Side-chain choices for a minibinder against a Knr4/Smi1-like protein

A tyrosine sits among acidic residues in a long loop of the target, a Knr4/Smi1-like domain-containing protein from Archangiaceae. A 63-residue minibinder meets this surface with its second and third helices and the loop between them. Every structure and binding outcome here is a prediction, with no affinity measurement behind it.

Target sequence: MVTPMSRLLEEVSREHFPNPPATPEELEAFERRVGWKLDPDLRAFYLHCNGASLIRRPDSPYELFPLSKIVRARVAIRGKDDDSRGPASMYALCYVRDSNYVVVDVSRQVDGRYPLIDGDRETWPNLEYCTQIASSFSEFLEQVLRTRRSLYWLGE

Starting binder: GRRLTAEEREEAREAVRRALISNGATPDELERAMAAFQERQRERSLDSVVRFLRHVLHAIRRR

In silico complex, binder last:
């Protein structure tokens, strides 16, 4: 069963803490700054809210960053913007706890959507230890809203 | 979490090695994981060792 993005966003507004929407001008400025286009799911999300705190009691919330705080994963996780700290094509979208990030890989698309991977300080940038979280942002958002676990992609 | 002492780091290193072996790491996987662990060992706390293992073991189990 595939939940429409509009229904997921309605739940974010009803049950969680969305920021005010980003404007189209803010989306354009972001895209100029980073050099890549938001995919349809990300675009819908940011036009709905410019980041959000997704509450997962008793577990830690998911903190989805506003556009202005989205930087390369290597900067967010390892503090420097150079190739020895990870690929230039990976950006940190979300923080959970204790240096766990949700990272988008804009070098690849499936059906026009960027996949999301796990970025943890203790293993980044060793990508073989970075589990794919979701094939798209909408899949990720649905999983976060459905599960009570903070790091559902790690299973256990 | 506080950074581990030198003695604690050696104990953590051996515990990581044992955990990887007991979870079926191949010799090549073990070598790469231990190198990754060693790269930043001076920065690690007990909690960070646990997080390192969680991610590495998950990757090994999913292959």
């Amino acid at each position: 069963m595939v939940t429409p993005m509009s229904r997921l966003l309605e739940e974010v507004s009803r049950e969680h803490f969305p920021n005010p929407p980003a404007t189209p001008e803010e989306l354009e400025a972001f895209e100029r700054r980073v050099g890549w286009k938001l995919d349809p799911d990300l675009r819908a999300f940011y036009l709905h809210c410019n980041g959000a705190s997704l509450i997962r009691r008793p577990d830690s919330p998911y903190e989805l960053f506003p556009l202005s705080k989205i930087v390369r994963a290597r900067v967010a996780i390892r503090g420097k913007d150079d190739d020895s700290r990870g690929p230039a094509s990976m950006y940190a979208l979300c923080y959970v706890r204790d240096s766990n990030y949700v990272v988008v890989d804009v070098s690849r698309q499936v059906d026009g959507r960027y996949p999301l991977i796990d970025g943890d300080r203790e293993t980044w940038p060793n990508l073989e230890y970075c589990t794919q979280i979701a094939s798209s942002f909408s899949e990720f958002l649905e999983q976060v809203l459905r599960t009570r676990r903070s790091l559902y992609w790690l299973g256990e | 979490g506080r950074r581990l002492t030198a003695e604690e780091r050696e104990e953590a290193r051996e515990a990581v090695r044992r955990a990887l072996i007991s979870n079926g790491a191949t010799p090549d996987e073990l070598e790469r994981a231990m190198a990754a662990f060693q790269e930043r060992q001076r920065e690690r706390s007990l909690d960070s060792v646990v997080r390192f293992l969680r991610h590495v073991l998950h990757a090994i189990r999913r292959r």

The tyrosine, target Tyr129, touches binder Ala33, Val56 and Ala59, while target Glu122 pairs with binder Arg44 and Arg51. Each variant is made from, and compared with, the best design so far, called the template. All mutations are in the binder.

1. What happens when A33W in helix 2 is combined with R54Y in helix 3? The variant ranks far lower. In the template, the backbone of Ala33 hydrogen-bonds to target Tyr129, and Arg54 rests against target Leu154. The variant cannot be placed reliably on the target, so its contacts are unknown, and neither mutation can be singled out.

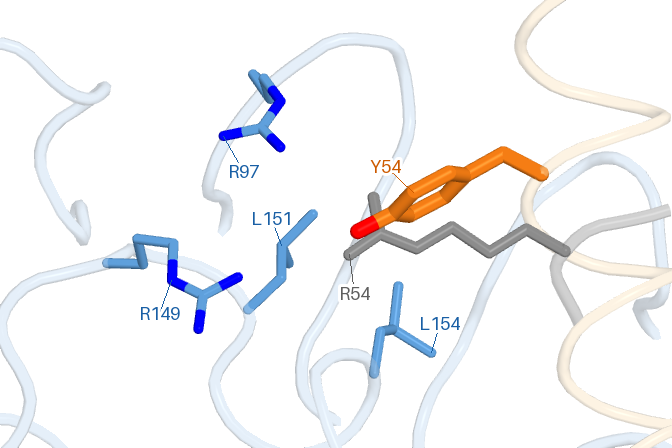
R54Y is shown with the old side chain gray, the new one orange, and target Arg97, Arg149, Leu151 and Leu154 blue. Each close-up shows one of several predicted models, with close polar atoms joined by dashes; some don't hold up in repeat predictions, and the text doesn't count them.

2. How does A33L fare alone? It underperforms badly in silico, again without a dependable binding geometry. Because the binder backbone here lies within hydrogen-bonding distance of target Tyr129, there is probably little room for more than a methyl group, which would also fit the tryptophan result.

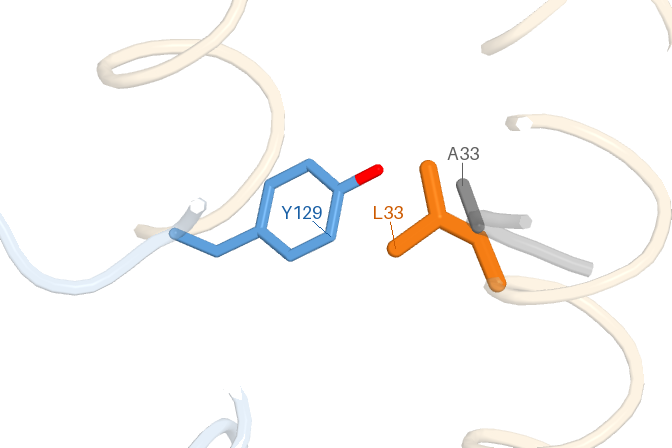
A33L is shown beside target Tyr129.

3. Does R54K in helix 3 change the ranking? It stays about level, and the template is kept. Lysine preserves the contact with target Leu154, no longer sits near the like charge of target Arg97, and forms a salt bridge with target Glu156. The contacts do not explain why this brings no gain.

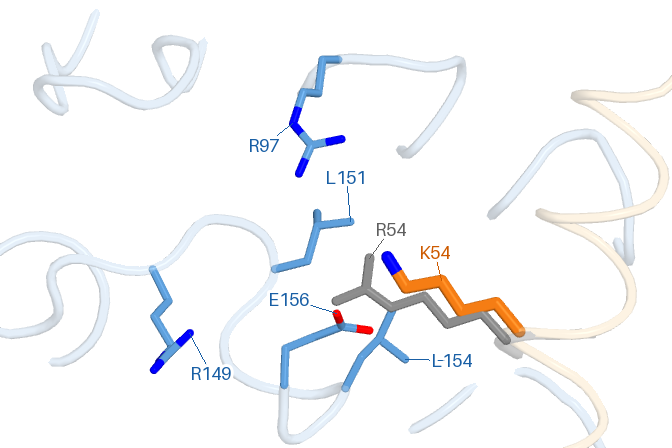
R54K appears with target Arg97, Leu154 and Glu156.

4. What does S48A in helix 3 do? The modelled interaction is essentially unchanged, so serine stays. Alanine lies against target Glu122 just as serine does, suggesting that the hydroxyl adds little in this template.

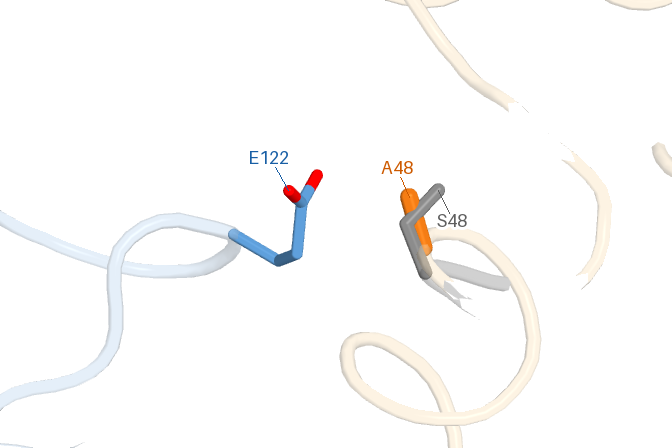
S48A is shown next to target Glu122.

5. What follows from H58E, farther along helix 3? This variant ranks higher and becomes the template. Glutamate keeps histidine's packing against target Thr131 and Leu154, but trades hydrogen bonds to the backbone of target Trp153 and Leu154 for bonding to that of Gly155. Binder Arg54 now also bonds to the target backbone at Gly155, and binder Arg62 at Gln132 and Trp153. The carboxylate may help orient these arginines, each a helical turn away.

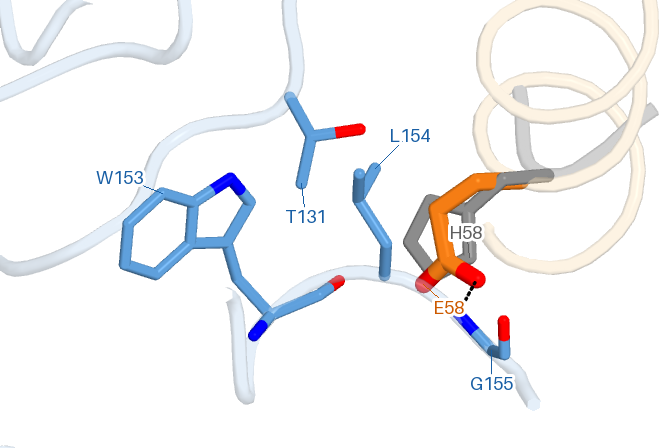
H58E is drawn with target Thr131, Trp153, Leu154 and Gly155.

6. How does E43D in the binder's loop compare? It ranks about the same and is not carried forward. Neither acid touches the target consistently, so shortening the side chain plausibly matters little, although binder Glu58 loses its contact with target Thr131.

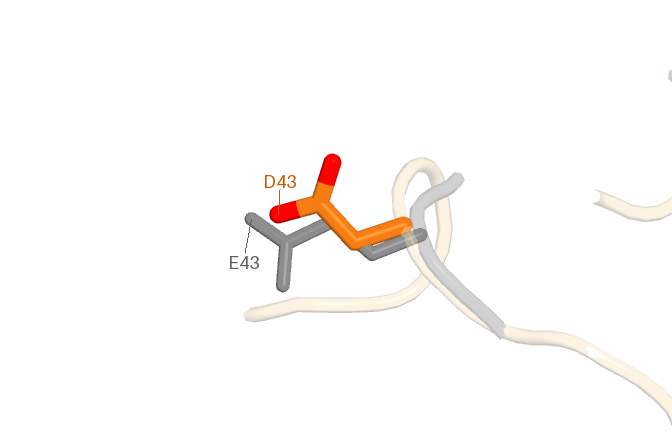
E43D is shown with no target residue close enough to draw.

7. What comes of pairing V50P with R51N early in helix 3? The modelled interaction gets stronger, and both mutations join the template. Position 50 has no lasting target contact before or after. Arg51 engaged target Asp98 and Glu122 but lay near the positive target Arg121, whereas asparagine only grazes the nearby acids. Binder Arg44 and Ser48 gain hydrogen bonds to target Glu122. Reduced repulsion or a stiffer helix start could be responsible, but the mutations are not tested separately.

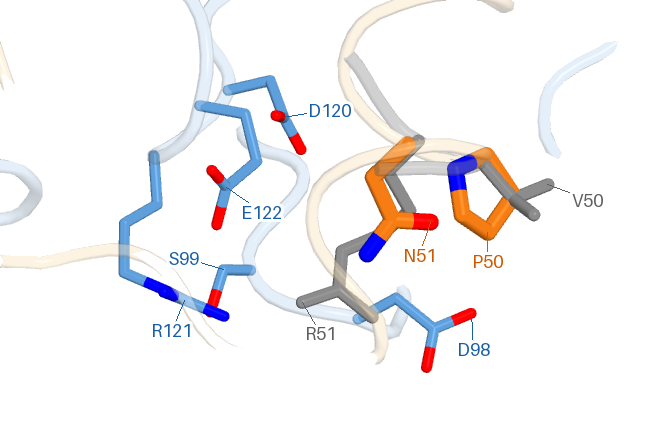
R51N and V50P appear with target Asp98, Asp120, Arg121 and Glu122.

8. Where do E39D in helix 2 and R61Y in helix 3 leave the design? By the model, it is far less likely to bind, and no trustworthy complex emerges. Glu39 only brushed target Asn126 and Arg61 had no persistent partner, so the contacts do not account for the drop.

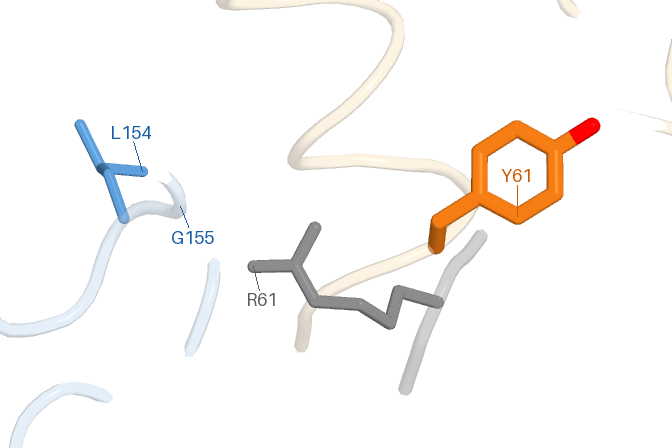
R61Y, laid onto the earlier design's pose, is shown near target Leu154 and Gly155.

9. What is the effect of S48H with H55K, both in helix 3? The pair ranks far lower, with its placement unresolved. In the template, Ser48 hydrogen-bonds to target Glu122, while His55 bonds to target Asn100 and Asp118 and nestles against Asp120 and Leu154. Lysine may not reproduce the ring's geometry, or histidine may crowd position 48.

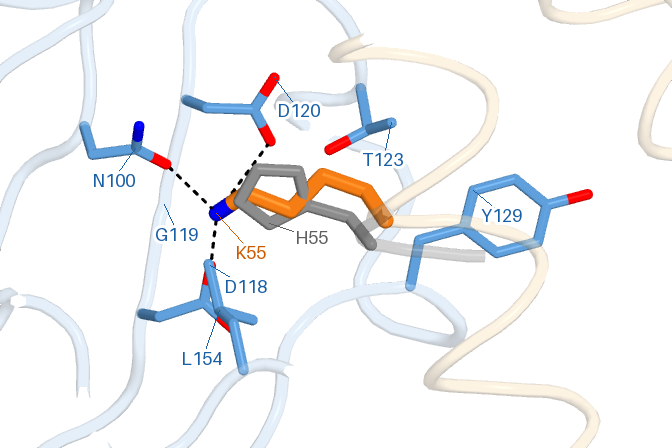
H55K is shown among target Asn100, Asp118, Asp120 and Leu154.

10. And S48K together with R54W? These also underperform severely in silico, leaving no reliable complex to inspect. They replace the serine bonded to target Glu122 and the arginine that reaches target Leu154 and Gly155. Since Ala48 and Lys54 were tolerated earlier, added bulk at either site is a plausible cause.

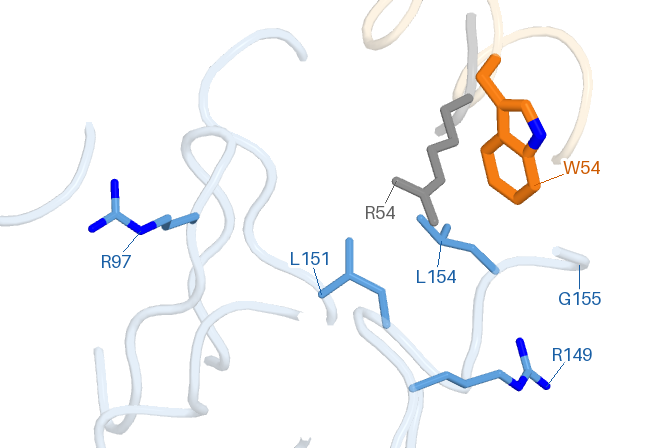
R54W appears with target Arg97, Arg149, Leu154 and Gly155.

11. How do the loop mutations Q41E and S45T perform? They outperform the template in silico and are both carried forward. Neither position holds a target contact before or after, but the backbone of binder Glu43 gains a hydrogen bond to target Arg121, while binder Arg32 loses packing against target Glu128. The benefit may be indirect, through the loop's shape.

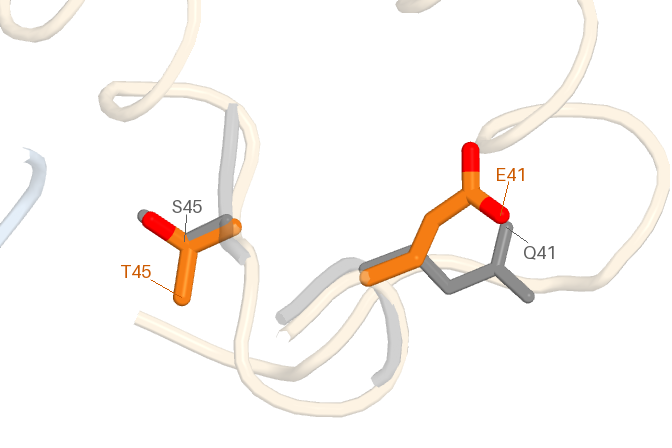
Q41E and S45T are shown with no target residue in drawing range.

12. What do E39D in helix 2 and R44M in the loop do together? The modelled interaction gets much weaker. Arg44 formed a salt bridge with target Glu122 and bonded to its backbone, whereas neutral methionine hardly reaches it. Asp39 loses a faint contact with target Asn126, and binder Arg40 and Glu43 lose their hydrogen bonds to target Arg121. Removing the charge pair is a likely cause, but E39D has now appeared in two steep declines and may contribute.

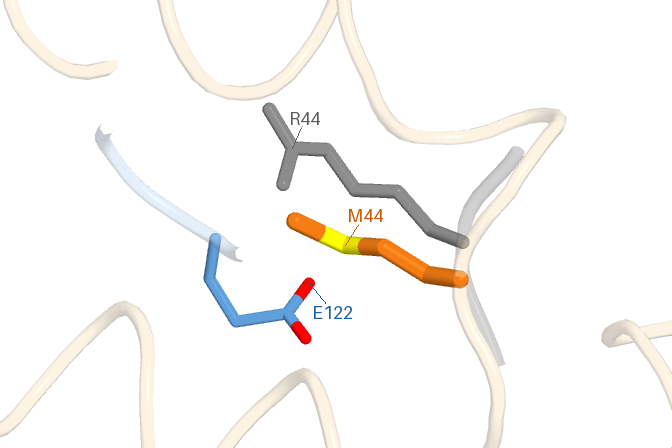
R44M is drawn beside target Glu122.

13. How does helix 3 respond to H55R plus R62H? The variant ranks lower. Arg55 keeps the bond to target Asn100 and turns histidine's hydrogen bonds with target Asp118 and Asp120 into salt bridges. His62, however, gives up arginine's contacts with target Thr131, Gln132 and Trp153, perhaps for lack of reach. This pair cannot show which mutation is responsible.

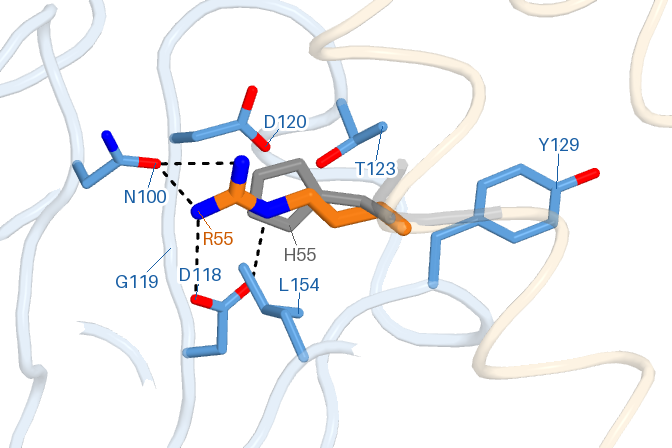
H55R appears with target Asn100, Asp118, Asp120 and Thr123.

14. What does R40K in the loop bring? The design becomes far less likely to bind, by the model. Lysine still bonds to the target backbone at Arg121 and adds Trp124, but loses the packing against target Arg78 while staying near its positive charge. Hydrogen bonds from binder Glu43 to target Arg121 and from binder His55 to target Asp120 also disappear. Arginine's flat guanidinium group may offer a fit that charge alone cannot.

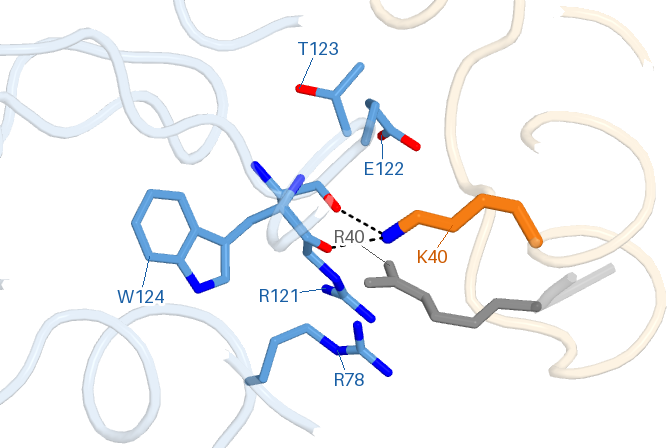
R40K is shown with target Arg78, Arg121 and Trp124.

15. Where does H55R rank by itself? It ranks lower, so this mutation costs something even with binder Arg62 intact. Salt bridges to target Asp118 and Asp120 form again, along with packing against target Thr123. This acidic patch seems to prefer a compact hydrogen-bonding ring to a long cation, consistent with the Lys55 variant.

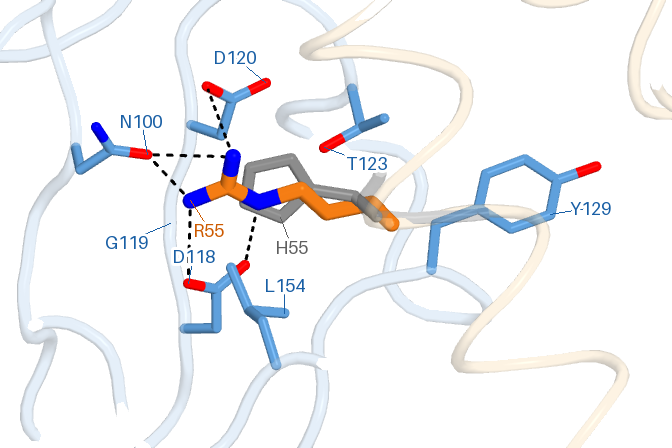
H55R is drawn among target Asp118, Asp120, Thr123 and Leu154.

16. What results from E58I in helix 3? The modelled interaction weakens sharply. Isoleucine still touches target Leu154, but loses the contact with target Thr131 and the hydrogen bond to target Gly155, and binder Arg62 lets go of target Gln132. Histidine and glutamate both bonded to the target backbone, so this position probably needs a polar group.

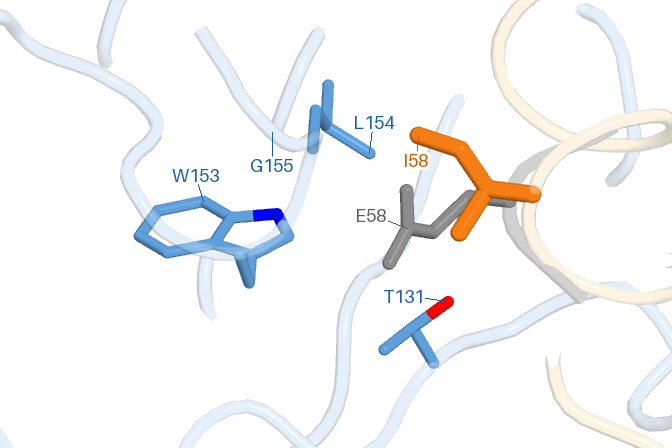
E58I appears with target Thr131, Trp153, Leu154 and Gly155.

The best design overall is variant 11, which carries Q41E, S45T, V50P, R51N and H58E. It ranks far higher than the starting binder, and its interface is predicted with confidence.

Final binder: GRRLTAEEREEAREAVRRALISNGATPDELERAMAAFQERERERTLDSVPNFLRHVLEAIRRR

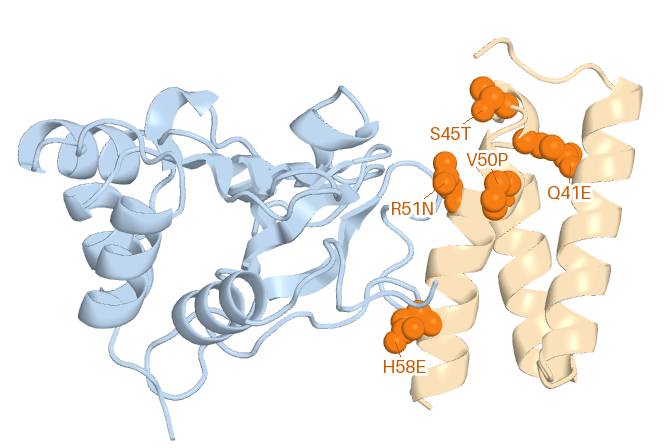
The final complex is shown with the target pale blue, the binder pale orange and the side chains that differ from the start as orange spheres.

The predictions favor a binder that meets this target with closely fitted polar groups. In the binder's loop, that means Arg40 against target Arg78 and the Arg121 backbone, and probably Arg44 paired with target Glu122. In helix 3, it means His55 bonded to target Asn100, Asp118 and Asp120, with Glu58 and Arg62 reaching the target backbone. Small residues suit binder position 33 and probably 48, while 54 accepts arginine or lysine. Pro50 with Asn51, and Glu41 with Thr45, are favored as pairs despite little direct contact.

Nonpolar packing comes from binder Phe52 on target Glu122 and Thr123 and from binder Val56 and Ala59 on target Tyr129, and binder Arg32 pairs with target Glu128, though none of these is varied. The predictions disfavor bulk at binder position 33, lysine at 40, a long cation at 55 and a branched hydrophobic residue at 58. Keeping a charge or adding a salt bridge does not, by itself, ensure a good modelled fit.